Researcher: The target is an alkaline shock protein from Chloroflexota, possibly one domain of it: MEETTSGKTTIAPSVLNTIVRLTTLETPGVSRMTPVFFPVAKSEHRDDEGVKIVVKDSTIYVDVYVVINGEENVRVVAEAIQKRVTRAISEMVGMDVAYVNVHVTDVDLEA

The starting minibinder is: SRYPNRVFIYIGDKILLVYEKDGKLIVEVDGKVYENDEDDEAFQALFNPPNGEPDLSLFELIQ

In silico complex, binder last:
């Protein structure tokens, strides 16, 4: 009840973050998330674990930041992330996903 | 779904926007637009540059 408003689907931001992060990490070819350092209210040291989510008008905008295994086809991995995250949000949360952007910040040599 | 899903690739101090349009691989970087018809070889060349800078030699500058 505390996490739900009357007549609307309201999901805690931490739940959305967890769904996106785990789905991304489970995608074959993802080595790890890239920590994103951006100003959060009072701390620049908060590790958001490579996920940025904006929710507006029941629509979700996702950016993920990842390191991909160097032996993988980066485009194939990135597209798999996009598909899996979109599906996970739609099926588990029931909200519309406007986009899933994938930021490949590095490619690992020999994982 | 009303917006394109973007892939951003970070190579050296550059951030490349990479996507497909009309059967061509498009790379946008430093305000310039490049294209190539041969997706996989040109795309893979972007990741293994000898000097840590993006290798756009397989692409044609169009903007």
């Amino acid at each position: 009840m505390e996490e739900t408003t009357s007549g609307k689907t309201t999901i805690a931001p931490s739940v959305l973050n967890t769904i996106v992060r785990l789905t991304t990490l489970e995608t074959p070819g993802v080595s790890r998330m890239t920590p994103v350092f951006f100003p959060v209210a009072k701390s620049e040291h908060r590790d958001d674990e490579g996920v940025k989510i904006v929710v507006k008008d029941s629509t979700i905008y996702v950016d993920v930041y990842v390191v991909i295994n160097g032996e993988e086809n980066v485009r194939v991995v990135a597209e798999a992330i996009q598909k899996r995250v979109t599906r996970a949000i739609s099926e588990m949360v029931g909200m519309d996903v406007a986009y899933v952007n994938v930021h490949v910040t590095d490619v690992d040599l020999e994982a | 779904s009303r917006y394109p899903n973007r892939v951003f690739i970070y190579i050296g101090d550059k951030i490349l926007l990479v996507y497909e349009k009309d059967g061509k691989l498009i790379v946008e970087v430093d305000g310039k637009v490049y294209e190539n018809d041969e997706d996989d070889e040109a795309f893979q060349a972007l990741f293994n540059p000898p000097n840590g800078e993006p290798d756009l030699s397989l692409f044609e500058l169009i903007q």

Modeller: Every structure and outcome here comes from computation, not from an experiment.

Researcher: The first trial changes the binder's Pro4 to Ile and Phe47 to Leu. What happens?

Modeller: It is about as good a predicted binder, so the parent sequence stays. Loop position 4 only brushes the target's Tyr99 and Asn101 either way. In the helix, the smaller Leu47 keeps target Val74 but no longer reaches Val107.

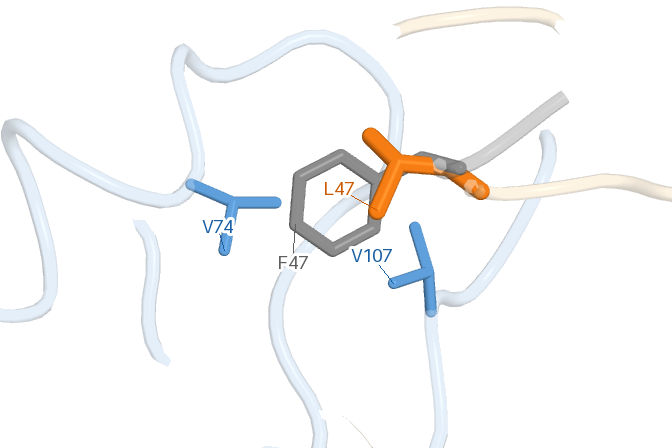
Phe47 to Leu beside target Val74 and Val107, with the old side chain gray, the new one orange and target residues blue. These views use one predicted model apiece and draw its polar contacts as dashes; the text follows the consensus of the predictions, so the two can differ.

Researcher: What about Arg6 to Gln with Tyr10 to Leu?

Modeller: That is a far poorer predicted binder, with no reliable placement on the target. In the parent sequence, these first-strand residues pair backbone to backbone with target Val102 and Val104, and Tyr10 hydrogen-bonds to target His103. Leucine cannot supply that side-chain bond, though either edit could be responsible.

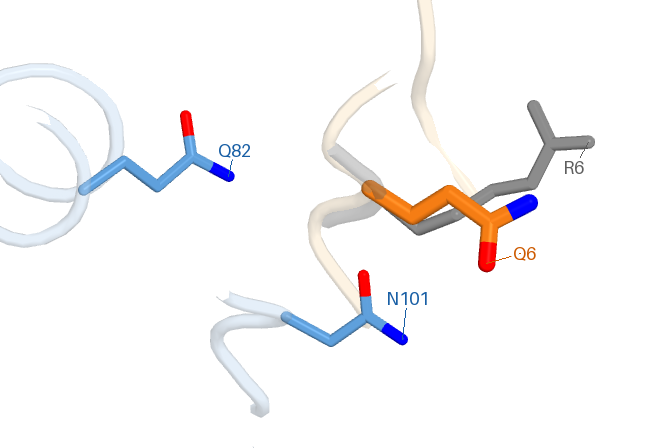
Arg6 to Gln, with target Gln82 and Asn101.

Researcher: And Val7 to Ile, Leu17 to Ala and Glu38 to Pro?

Modeller: Together they make a better predicted binder, which becomes the parent sequence. Ile7 still rests on Ala78 in the target's helix, adding a carbon while keeping the branched shape that suits strands. Position 17, in the second strand, has no lasting target contact either way, while loop residue 38 now grazes target Arg75. The binder's Glu20 also comes near the like-charged target Glu79. No edit can be credited alone.

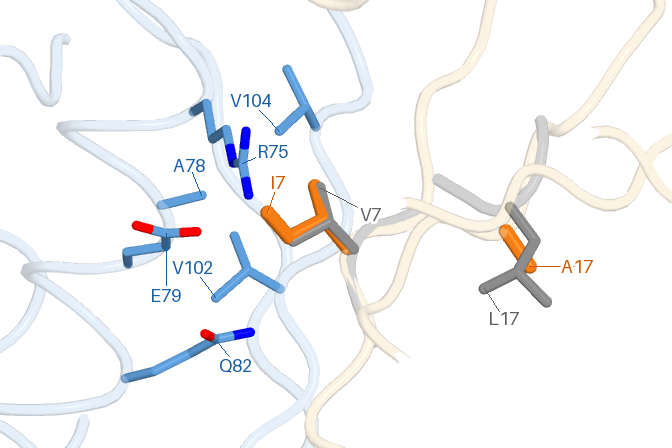
Val7 to Ile and Leu17 to Ala, with target Arg75, Ala78, Glu79, Gln82, Val102 and Val104.

Researcher: How does Tyr3 to Trp fare with Phe47 to Leu?

Modeller: The result is a better predicted binder, and both edits carry forward. Trp3, in the opening loop, lies against target Ala98 and Tyr99 as tyrosine did. Leu47 again gives up target Val107, and the binder's Arg2 loses a salt bridge to target Asp96. Tryptophan's broader ring may help, since Leu47 brought no gain earlier, but that was in a different combination.

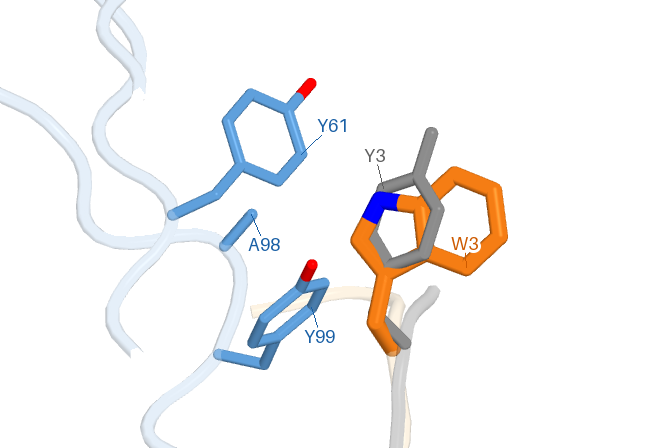
Tyr3 to Trp, with target Tyr61, Ala98 and Tyr99.

Researcher: Next is Phe8 to His with Phe43 to Trp.

Modeller: This gives a poorer predicted binder, so neither stays. His8 keeps the strand's backbone bonds to target Val102 and Val104 and still meets His103, but loses Asn101. In the binder's helix, Trp43 keeps target Arg75 and loses Val74. Tyr10's hydrogen bond to target His103 also goes. Both phenylalanines may fit these surfaces more closely.

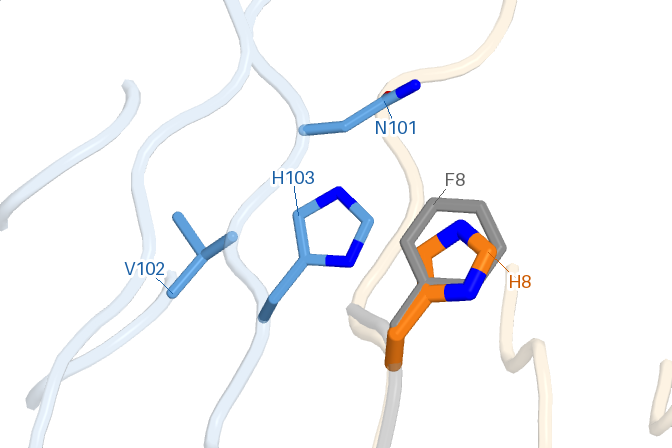
Phe8 to His, with target Asn101, Val102 and His103.

Researcher: What do Asn5 to Leu and Ile7 to Phe do?

Modeller: They yield a much poorer predicted binder. Asn5, in the loop before the strand, lay against target Gln82 and hydrogen-bonded to the Val100 backbone. Leu5 instead lies along target Arg75, Ala78 and Glu79. Phe7 reaches beyond target Ala78 to Val74, Arg75 and Val102, but the binder's Arg6 loses its bonds to Asn101 and Val102. Added bulk or the missing polar anchor may displace the strand.

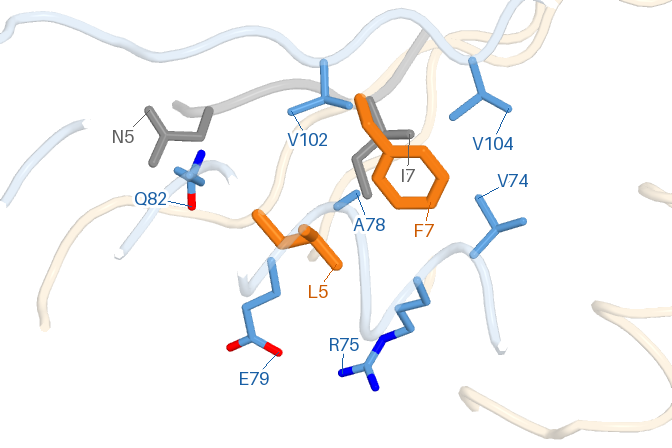
Ile7 to Phe and Asn5 to Leu, with target Val74, Arg75, Ala78, Glu79, Gln82, Val102 and Val104.

Researcher: And Phe8 to Val with Gln44 to Glu?

Modeller: Predicted binding is far poorer. Val8 preserves the backbone pairing but, lacking the ring, loses target Asn101. Helix residue 44, once grazing target Asn73 and Val74, now grazes only Asn73. The binder's Trp3 and Phe43 also lose target Tyr99 and Val74, respectively. Strand pairing alone appears insufficient.

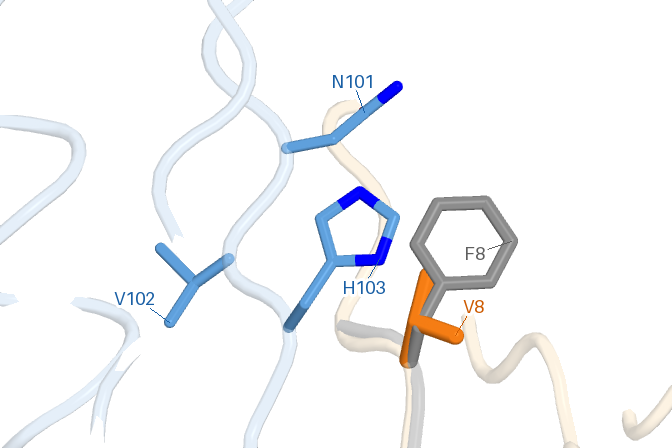
Phe8 to Val, with target Asn101, Val102 and His103.

Researcher: Suppose Asn5 to Asp, Ile7 to Leu and Tyr10 to Phe come together?

Modeller: That makes a far poorer predicted binder, whose position is too uncertain to give contacts. Asp5 lacks the amide that could donate to the target's Val100 backbone, Leu7 shifts the branching beside target Ala78, and Phe10 lacks the hydroxyl for target His103. Any of these could matter.

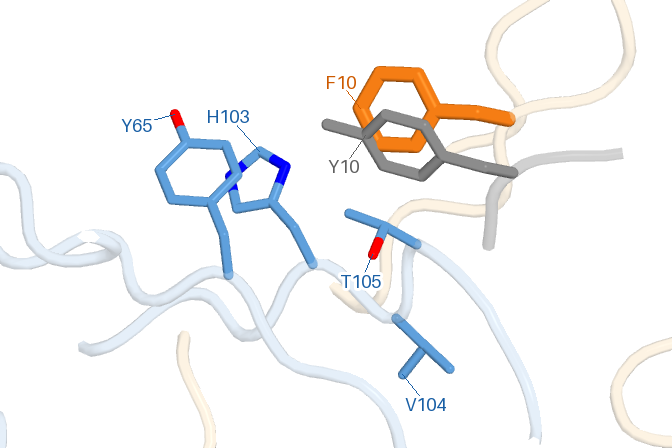
Tyr10 to Phe, laid onto the parent sequence's pose, with target Tyr65, His103, Val104 and Thr105.

Researcher: What follows from Arg6 to Ala and Phe8 to Arg?

Modeller: A much poorer predicted binder, again without a dependable placement. Arg6's backbone had bonded to target Gln82, Asn101 and Val102, while Phe8 covered Asn101 and His103. Alanine favors strands less, and arginine trades a nonpolar ring for a flexible charge, so either might loosen the pairing.

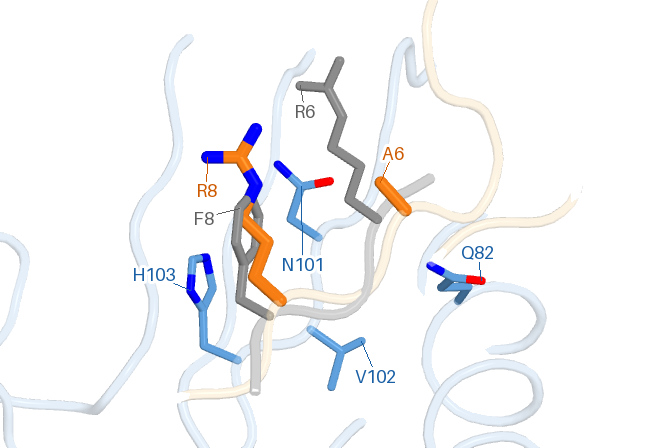
Phe8 to Arg and Arg6 to Ala, with target Gln82, Asn101, Val102 and His103.

Researcher: How about Ile7 to Met, with Leu47 to Phe?

Modeller: The variant is a far poorer predicted binder. Met7 extends past target Ala78 to Arg75 and Val104, Phe47 regains target Val107, and the binder's Asp40 gains a hydrogen bond to target Asn73. These gains don't explain the drop. Phe47 was tolerated before, so I suspect the flexible, unbranched methionine.

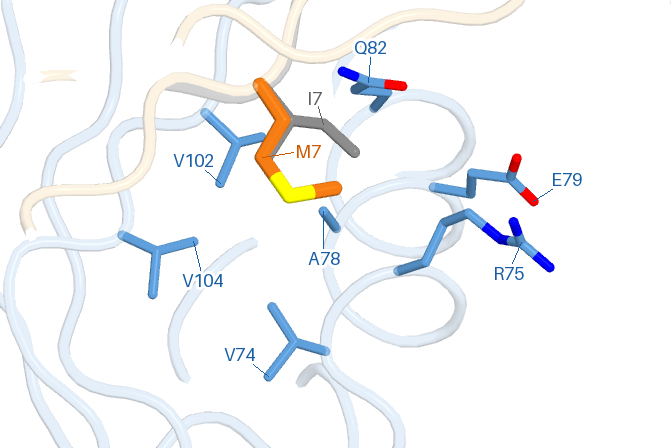
Ile7 to Met, with target Val74, Arg75, Ala78, Glu79, Gln82, Val102 and Val104.

Researcher: And Asn5 to Ala with Arg6 to Asp?

Modeller: This pair is a much poorer predicted binder than the parent sequence. Ala5 bonds through its backbone to target Gln82 and touches Tyr99, but loses the Val100 bond. Asp6 merely skims the target residues that Arg6 bonded to. The binder's Asp40 also loses a salt bridge to target Arg75. Aspartate is a weak strand former, which may help unzip this end.

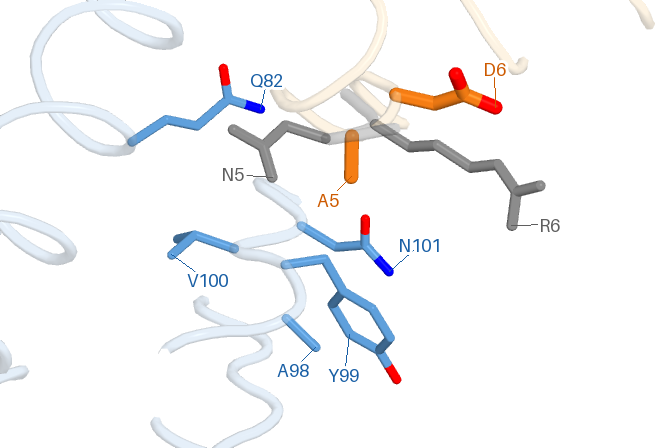
Asn5 to Ala and Arg6 to Asp, with target Gln82, Ala98, Tyr99, Val100 and Asn101.

Researcher: What about Phe8 to Lys and Pro38 to Tyr?

Modeller: Again the predicted binder is far poorer. Lys8 keeps the backbone pairing and target His103 but loses Asn101, as histidine and valine did. Tyr38 gives up the loop's light touch on target Arg75. The recurring loss suggests that phenylalanine's ring matters, although position 8 never changes alone.

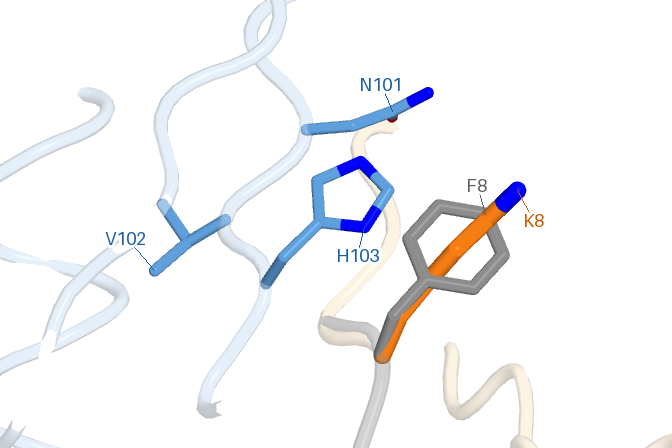
Phe8 to Lys, with target Asn101, Val102 and His103.

Researcher: How do Arg6 to Leu and Phe43 to Leu compare?

Modeller: They make a poorer predicted binder. Leu6 retains the backbone bond to target Gln82, but only leans on Asn101 and no longer pairs with Val102. Leu43 still meets target Val74 and Arg75. New hydrogen bonds from the binder's Asp40 and Gln44 to target Asn73 and Glu72 apparently don't offset the weakened pairing.

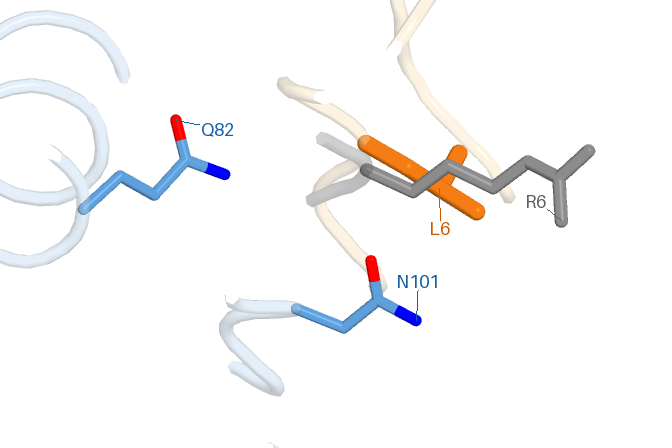
Arg6 to Leu, with target Gln82 and Asn101.

Researcher: And Arg6 to Tyr with Tyr10 to Lys?

Modeller: That combination is a far poorer predicted binder. Tyr6 keeps the backbone bonds and adds contact with target Asn101. Lys10 still pairs with target Val104 and touches Thr105, but loses His103 altogether. The binder's Phe43 also leaves target Val74 and Arg75. Losing the ring at position 10 is a plausible contributor.

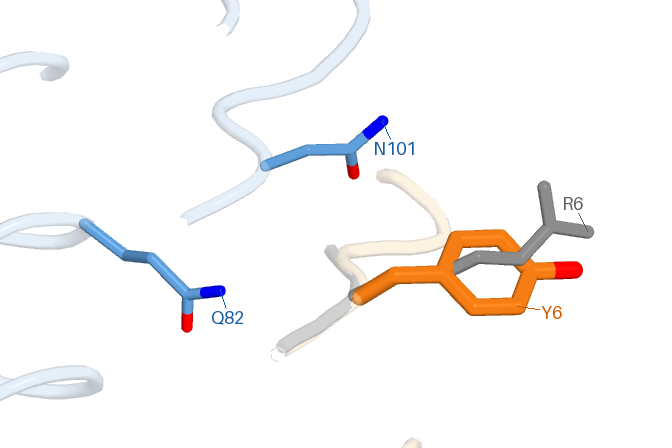
Arg6 to Tyr, with target Gln82 and Asn101.

Researcher: What happens with Pro4 to Ile and Val33 to Ile?

Modeller: We get a better predicted binder and a new parent sequence. Ile4 brushes target Tyr99 and Asn101 as proline did, and position 33, in the fourth strand, makes no stable target contact either way. Trp3 gains target Tyr61, while Asp40 loses its salt bridge to target Arg75. The benefit may be indirect, through loop shape or the binder's own packing. Ile4 brought no gain in its earlier pairing, so credit is uncertain.

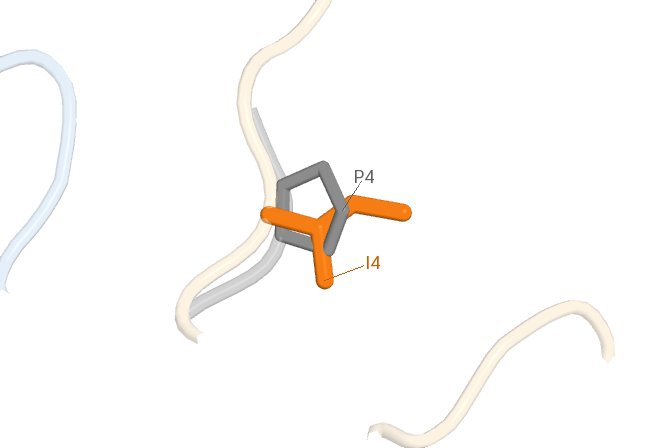
Pro4 to Ile, with no target residue close enough to draw.

Researcher: And Arg6 to Met, Leu25 to Gly and Asp39 to Ile?

Modeller: These give a much poorer predicted binder. Met6 keeps the backbone bonds, while third-strand residue 25 and loop residue 39 lose their faint contact with target Arg75. Such small changes hardly explain the result, though glycine within a strand might destabilize the binder.

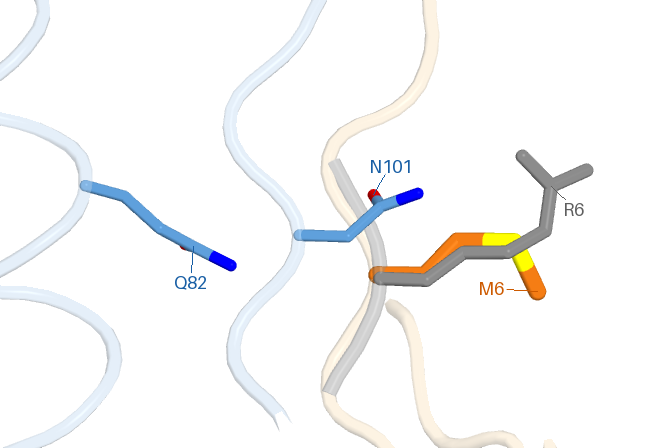
Arg6 to Met, with target Gln82 and Asn101.

Researcher: Which design comes out best overall?

Modeller: The parent sequence carrying Tyr3 to Trp, Pro4 to Ile, Val7 to Ile, Leu17 to Ala, Val33 to Ile, Glu38 to Pro and Phe47 to Leu. It is a far better predicted binder than the start, with a confidently modelled interface: SRWINRIFIYIGDKILAVYEKDGKLIVEVDGKIYENDPDDEAFQALLNPPNGEPDLSLFELIQ

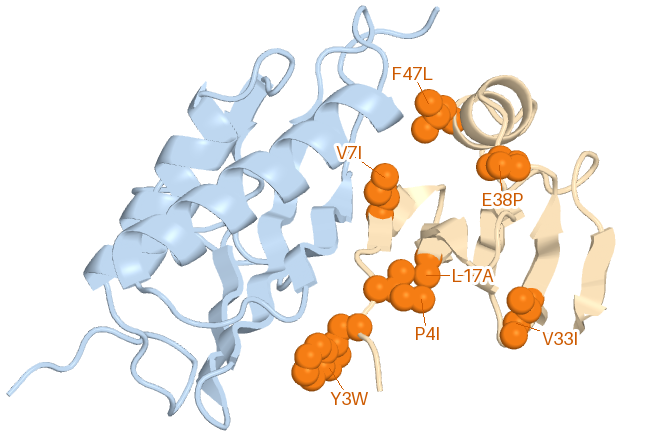
The whole final complex, with the target pale blue, the binder pale orange and side chains that differ from the start as orange spheres.

Researcher: What does this target want from a binder?

Modeller: The predictions favor a strand whose positions 6, 8 and 10 pair with target Val102 and Val104. Along it, they favor Arg6, a compact branched residue at 7 against target Ala78, Phe8 across target Asn101 and His103, and Tyr10 hydrogen-bonding to His103. Ahead of it, Asn5 anchors to the target's Val100 backbone, and a large aromatic at 3 covers target Tyr61, Ala98 and Tyr99. Nonpolar helix residues 43 and 47 cover target Val74, while Glu20 forms a salt bridge with target Arg75.

They disfavor long or bulky residues at 7, replacing the rings at 8 and 10, and changing Asn5 or Arg6, although these edits always came with others. Extra contacts do not guarantee better predicted binding, especially when the strand pairing suffers.